# Reading a nanobody interface on a response regulator domain, mutant by mutant

The starting design is a nanobody that rests its CDR2 and CDR3 against a helix and the adjoining loop of its target, a response regulatory domain-containing protein from an unclassified Candidatus Omnitrophota bacterium. All structures and binding effects here come from computation, not experiment.

Target sequence: MSRKSVLVVDDDEGLLKTIKPVLLINGYSVLTATTGEKGIQIAKRQKPDLIVLDVILPGIKGRQVCQKLKEDSTTHTIPVIFLTAKDSPDDVKAELAAGAISHITKPFTNQKLLDEVKKALGS

Starting nanobody: EVQLVESGGGLVQAGDSLRLSCTASGRTSSGGNTAWFRQAPGKEREFVSVIISSISFTDYADSVRGRFSISADSAKNTVYLQMNSLKPEDTAVYYCAVRAPYYNGGGSFEDIFGHWGQGTQVTVSS

In silico complex, binder last:
């Protein structure tokens, strides 16, 4: 049985070390990247079922990453959830306009992460 | 295909309230974004309010903030716009809209909405 795959893009390696085991034990396959550019490369090659994407990244920022993914016909259907400390109305609308379907506000619980991942994968 | 039906419009006097409803049929359980827009005669369509039920997010245009409130009843696939303290400037056709199953990015916030209702007229007399 194939697992749903989740790409997590965040330059915070400590956070990735926390998130990856949580998703794995809950039945997901997990890919990680610490830059937006690497995240895009992985998305194009591996075609994950969901991308969880930090807004703040070195180099190209998370909203720009999301916009690039949505502009490319090979990746534009992959749902994107932002990880963000910012939840102002203007920030949320900018995230949606970039093509994301939702966000998770930092800090978050494991259960919040799992709930949002499950919702985004269309269950 | 999603179909949206607005109702609740009408003719009222300044200071009155109205409640608009937007009922969706089809597949709306995917967490689509729902918004209200309005268009007065001879003007461009403008954003009024948005609700994203999955994250409990709402927002409003500055011209209606504090007077209008948006809410959803997921059991009825219905989004409501409660409009209080109506002004002649609120006269417009009001449209509800939902996000299409996917969106290709690169546009304004309005561009994320791919399915639109036919509109309901609200007329506020002085």
């Amino acid at each position: 049985m194939s697992r749903k795959s989740v790409l997590v893009v965040d330059d915070d390696e400590g956070l990735l070390k926390t998130i990856k085991p949580v998703l794995l034990i809950n039945g997901y396959s997990v890919l990680t990247a610490t830059t937006g550019e690497k995240g895009i490369q992985i998305a194009k090659r591996q075609k994950p079922d969901l991308i969880v994407l930090d807004v703040i990244l070195p180099g190209i920022k998370g909203r720009q990453v999301c916009q690039k993914l949505k502009e490319d016909s090979t990746t534009h259907t992959i749902p994107v959830i932002f990880l963000t400390a910012k939840d102002s109305p203007d920030d949320v609308k900018a995230e949606l306009a970039a093509g994301a379907i939702s966000h998770i506000t930092k800090p978050f619980t494991n259960q919040k992460l799992l709930d949002e991942v499950k919702k985004a994968l269309g269950s | 295909e999603v179909q949206l039906v607005e109702s609740g419009g009408g003719l009222v006097q300044a200071g009155d309230s109205l409640r608009l409803s937007c009922t969706a049929s089809g597949r709306t359980s995917s967490g689509g974004n729902t918004a209200w827009f309005r268009q007065a005669p001879g003007k461009e369509r403008e954003f009024v309010s948005v609700i994203i039920s999955s994250i409990s997010f709402t927002d409003y245009a500055d011209s209606v903030r504090g007077r209008f409130s948006i809410s959803a009843d997921s059991a009825k696939n219905t989004v409501y716009l409660q409009m209080n303290s109506l002004k002649p400037e609120d006269t417009a056709v009001y449209y509800c809209a939902v996000r299409a199953p996917y969106y290709n990015g690169g546009g304004s916030f309005e561009d994320i909405f791919g399915h639109w209702g036919q509109g309901t007229q609200v007329t506020v007399s002085s």

Numbering runs sequentially along each chain, with no antibody scheme. From CDR2, Ile52 touches target Leu96, Phe57 lies on target Pro89, Val92 and Lys93, and Asp59 forms a salt bridge with that lysine. From CDR3, Phe109 covers target Lys93 and Leu96, Ile112 meets Leu96 and Ala97, and Arg99 and Tyr103 hydrogen-bond to target backbone where the helix ends.

Substitutions are always in the nanobody. Each mutant is built on the best design so far, called the reference, and compared with it.

## Ile55 to Phe, Pro101 to Arg, Tyr103 to Pro, Gly106 to Ala

This mutant ranks better than the start and becomes the reference. In CDR2, Ile55 only grazes the target, whereas Phe55 spreads across target Val92, Glu95, Leu96, Ala100, Ile101, Ser102 and His103, spanning helix, loop and strand. Nanobody Ser54 also gains a hydrogen bond to the backbone of target Ile101, and Phe57 reaches Leu96.

In CDR3, Pro103 gives up the tyrosine's hydrogen bond to target Ala97, Arg101 finds no lasting partner, and Ala106 remains peripheral. The new ring at 55 is the most plausible contributor, though the four substitutions are not separated.

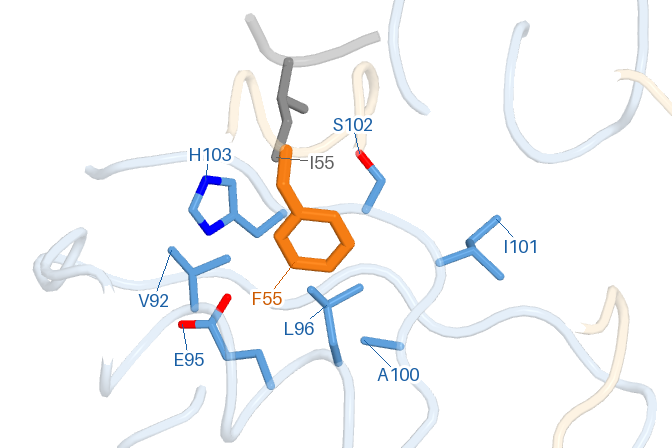
Ile55 to Phe beside target Val92, Leu96 and His103, with the old side chain gray, the new one orange and target residues blue. Each close-up shows one of several predicted models, with close polar atoms joined by dashes; the text counts only contacts that most of the models share.

## Phe55 to Tyr, Phe57 to Leu

The pair scores far below the reference, and no reliable bound structure emerges. Tyrosine adds a hydroxyl to a closely surrounded ring, while leucine removes the flat surface lying along target Pro89, Val92, Lys93 and Leu96. Either could disturb the fit of CDR2.

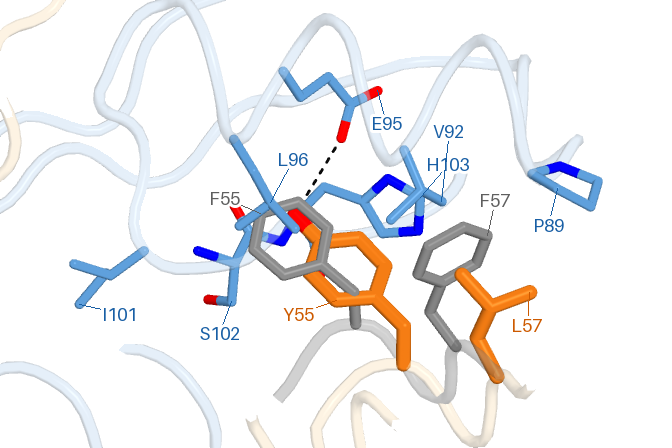
Phe55 to Tyr and Phe57 to Leu, with target Pro89, Val92, Leu96 and His103.

## Arg99 to Phe

On its own, this substitution ranks far worse, leaving the binding mode uncertain. In the reference, this CDR3 arginine leans on target Leu96 and Ile101 and hydrogen-bonds to the backbone of Ala100 and Ile101. Phenylalanine is hydrophobic but cannot donate to backbone carbonyls, which suggests that the polar tip matters.

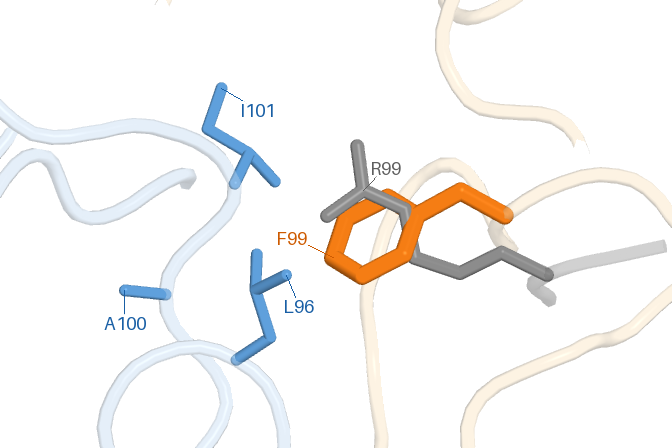
Arg99 to Phe near target Leu96, Ala100 and Ile101.

## Asp59 to Ser

Serine here scores far below the reference, and the complex is no longer modelled with confidence. Asp59 lies against target Lys93 and pairs with its charge. A short, neutral side chain probably leaves that lysine without a nearby countercharge.

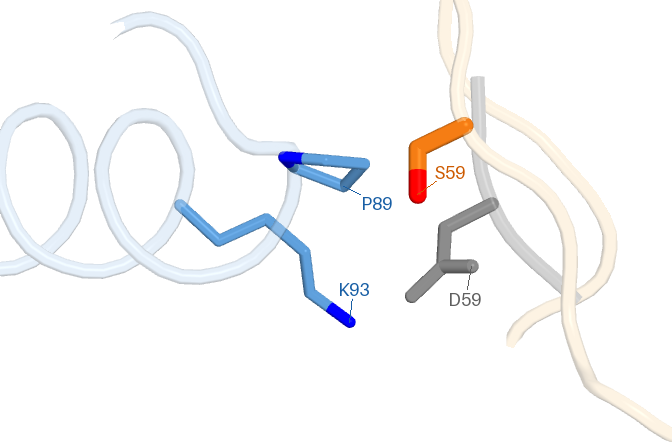
Asp59 to Ser, shown with target Pro89 and Lys93.

## Asn104 to His, Phe109 to Tyr

Together these rank far worse and yield no dependable placement. Asn104 has no consistent target contact to lose, but Phe109 sits on target Leu96 and Lys93. An extra hydroxyl there may be crowded or stripped of water, although the histidine cannot be ruled out.

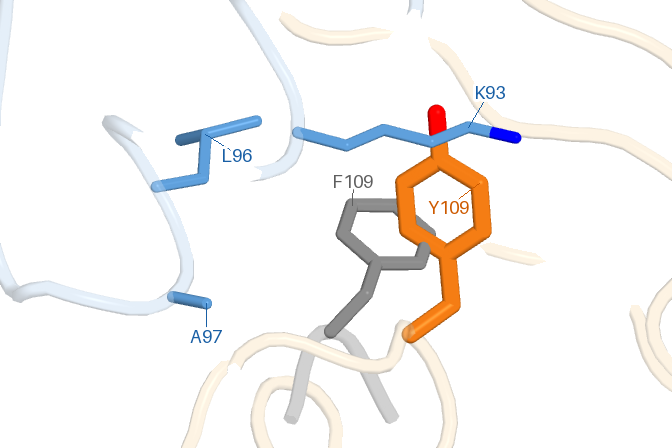
Phe109 to Tyr, laid onto the reference's pose, with target Lys93, Leu96 and Ala97.

## Phe55 to Leu, Asp59 to Glu

The mutant ranks worse than the reference. Leu55 keeps only target Ser102 and His103, losing the helix and loop contacts of the ring. Glu59 touches target Pro89 and lacks the aspartate's salt bridge to Lys93. Nanobody Ser54 also lets go of the target, and Phe57 slips off Lys93. CDR2 seems to loosen overall, but this pair cannot tell us which substitution is responsible.

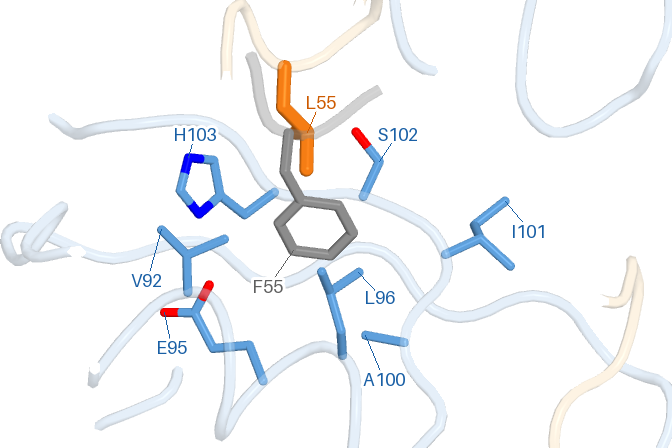
Phe55 to Leu among target Val92, Glu95, Leu96, Ile101 and His103.

## Phe55 to Asn, Phe57 to Pro

This combination falls far below the reference, with no trustworthy model of the complex. Both CDR2 rings around target Val92 and Leu96 disappear. Asparagine is small and polar for such a patch, and proline may bend the nanobody's backbone as well as covering less surface.

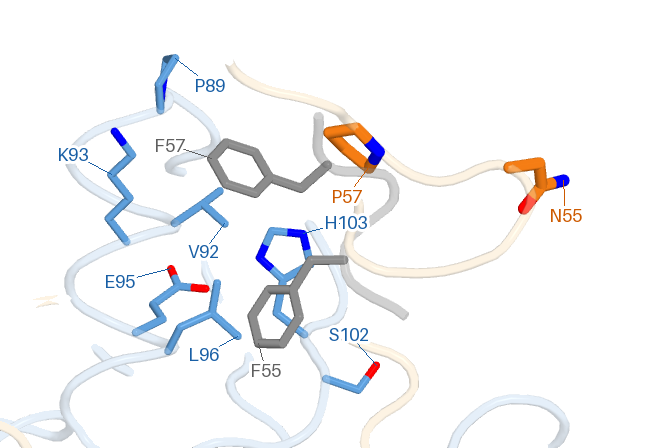
Phe55 to Asn and Phe57 to Pro, overlaid on the reference's pose near target Val92, Lys93 and Leu96.

## Asn104 to Tyr, Ser108 to Asp

These CDR3 substitutions score above the reference, and both carry forward. Unlike the asparagine, Tyr104 reaches target His76 in a neighboring loop, resting against it and forming a hydrogen bond. Asp108 only brushes target Ala97, as the serine does.

Nearby, nanobody Pro103 settles onto target Gly99 and Ile101, Arg99 trades its Ile101 contacts for a hydrogen bond to the Leu96 backbone, and nanobody Tyr102 leaves target Thr77. The tyrosine's reach is an attractive explanation, but it is not tested alone.

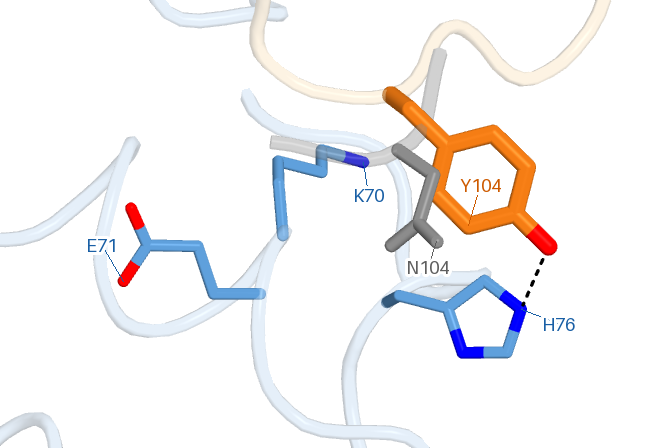
Asn104 to Tyr beside target Lys70, Glu71 and His76.

## Gly32 to Ser, Gly105 to Ala

The mutant ranks better and takes over as the reference. Ala105 in CDR3 rests on target Gln67, where the glycine only skims Lys70 and the end of the main helix. Nanobody Tyr102 regains target Thr77. Position 32, in CDR1, has no stable contact before or after. Replacing glycines can also limit loop flexibility, so either substitution might help indirectly.

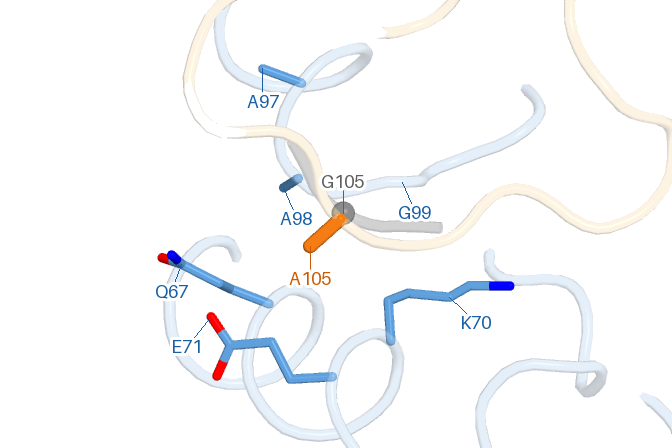
Gly105 to Ala, with target Gln67, Lys70 and Ala97.

## Phe109 to Leu

With leucine at 109, the design ranks far worse. It loses target Lys93 and hardly reaches Leu96. Nanobody Pro103 lifts off target Gly99 and Ile101, and Ser54 loses a hydrogen bond to target Ser102. New CDR3 contacts with target Pro79, Ala98 and Ile101 do not compensate. Since this is a lone substitution, hydrophobicity is evidently not enough, and the ring's size and shape seem to count.

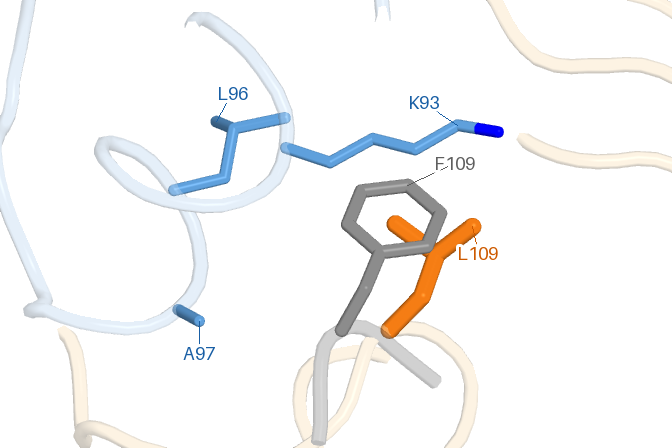
Phe109 to Leu against target Lys93, Leu96 and Ala97.

## Phe55 to Ile, Tyr104 to Val

The result is a score far below the reference. Ile55 holds only target Ser102 and His103, much as leucine does, and nanobody Ser54 loses Ser102. Val104 no longer reaches target His76 and just skims Ala97 and Gly99. Ile112 picks up target Ala97, apparently a poor exchange for two rings at separate parts of the interface.

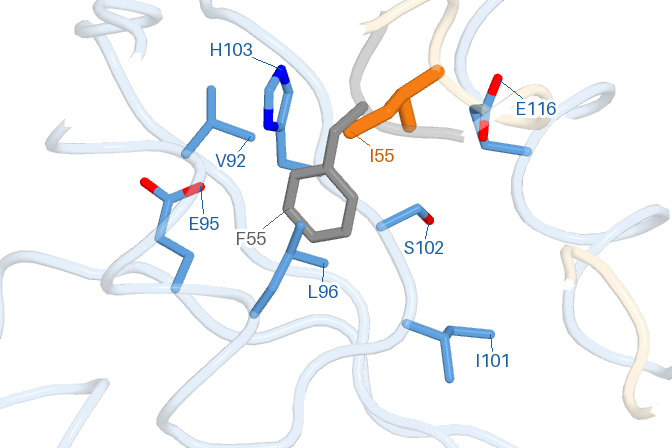
Phe55 to Ile, with target Val92, Leu96, Ser102 and His103.

## Phe57 to Tyr, Phe109 to Ile

This mutant ranks far worse, and its docking cannot be predicted reliably. Both original rings rest on target Lys93, one from each CDR. Isoleucine likely shares leucine's shortcoming at 109, so the result says little about the hydroxyl at 57.

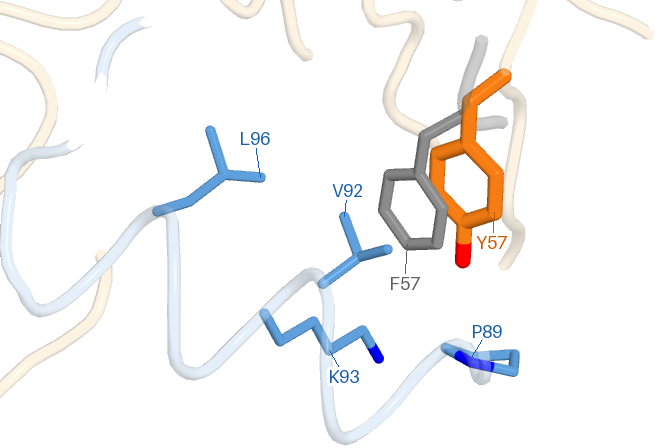
Phe57 to Tyr, superimposed on the reference's pose, with target Pro89, Val92, Lys93 and Leu96.

## Arg27 to Phe, Arg99 to Leu, Asp108 to Tyr, Phe109 to Pro

The four together score far below the reference and give no convincing complex. Arg27 in CDR1 and Asp108 have little or no target contact. However, Leu99 cannot make the arginine's hydrogen bonds to the backbone of target Leu96 and Ala100, and Pro109 removes the ring over Lys93 and Leu96. Single substitutions at both positions have already proved costly, so either could suffice.

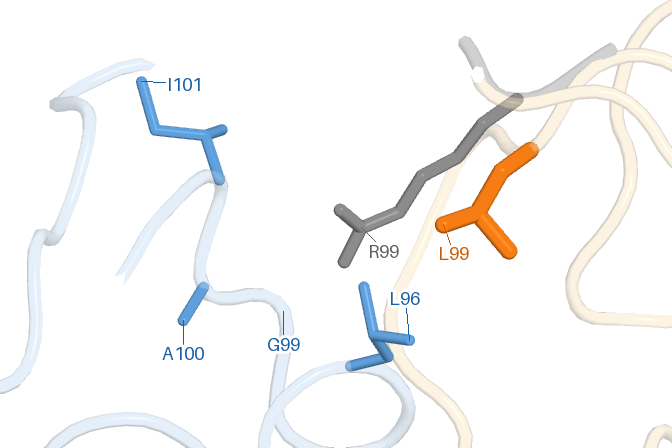
Arg99 to Leu, placed on the reference's pose, near target Leu96, Gly99, Ala100 and Ile101.

## Arg101 to Pro, Ala105 to Gly, Asp108 to Ser, Ile112 to Val

This set ranks worse than the reference. The first three substitutions restore starting residues. Gly105 loses target Gln67, Pro101 drops a faint touch on target Ser123, and Ser108 changes little. Val112 keeps target Leu96 and adds Ala97. Elsewhere, Asp59 gains target Pro89, while nanobody Ser54 loses its hydrogen bond to target Ser102 and Tyr102 leaves Thr77. The cost may be spread over several small losses.

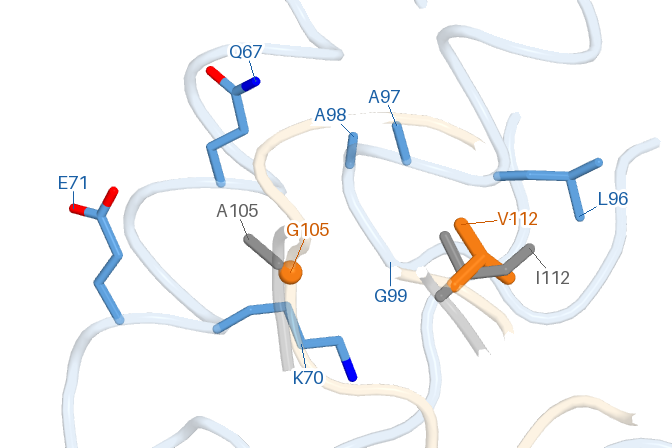
Ala105 to Gly and Ile112 to Val, with target Gln67, Lys70, Leu96 and Ala97.

## Asp59 to Glu

Glutamate scores above the reference and is kept. The contacts do not explain why: the salt bridge to target Lys93 gives way to light contact with Pro89 and Lys93, and nanobody Tyr102 loses target Thr77. Taken with the serine mutant, this suggests that negative charge here matters more than a fixed salt bridge. It also points to Leu55 as the likelier problem in the earlier pairing with Glu59, although the background has since changed.

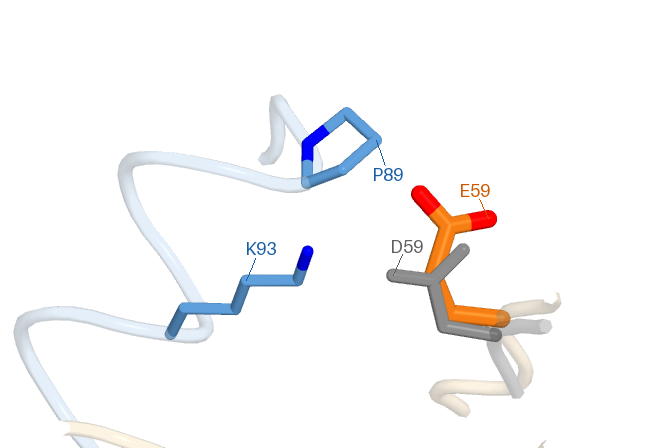
Asp59 to Glu beside target Pro89 and Lys93.

## The best design and what the target wants

That last mutant is the best overall. It ranks far better than the start and has a confidently predicted interface. It carries Ser32, Phe55, Glu59, Arg101, Pro103, Tyr104, Ala105, Ala106 and Asp108.

Final nanobody: EVQLVESGGGLVQAGDSLRLSCTASGRTSSGSNTAWFRQAPGKEREFVSVIISSFSFTEYADSVRGRFSISADSAKNTVYLQMNSLKPEDTAVYYCAVRARYPYAAGDFEDIFGHWGQGTQVTVSS

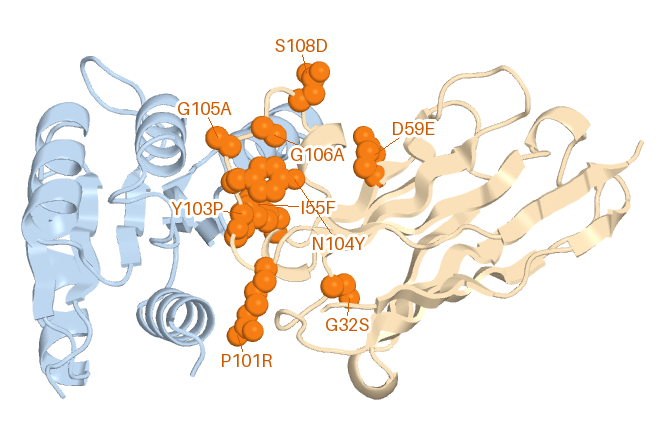
The final complex, with the target pale blue, the nanobody pale orange and side chains that differ from the start as orange spheres.

The predictions favor a hydrophobic cluster around target Leu96, built from nanobody Ile52, Phe55, Phe57, Phe109 and Ile112. Phenylalanine is preferred at 55, bridging the target's helix and strand, and at 57 and 109, flanking target Lys93. The evidence is most direct for 109, since 55 and 57 only change alongside other residues.

They also favor polar groups that meet the target's backbone: nanobody Arg99 at target Ala100, Ser54 at Ile101 and Ser102, and the main chain of Ala106 at Ala97. Position 59 does best with an acid near target Lys93. At the rim, compact nanobody Pro103 and Ala105 fit against target Gly99 and Gln67, respectively. Tyr104 arrives with an improvement, though its His76 contact is not among the final design's main ones.

On these predictions, avoid replacing the three phenylalanines with aliphatic or small polar residues, putting a hydrophobic residue at 99, or removing the acid at 59. Treat even tyrosine cautiously in place of those rings, as every mutant containing such a substitution ranks far worse.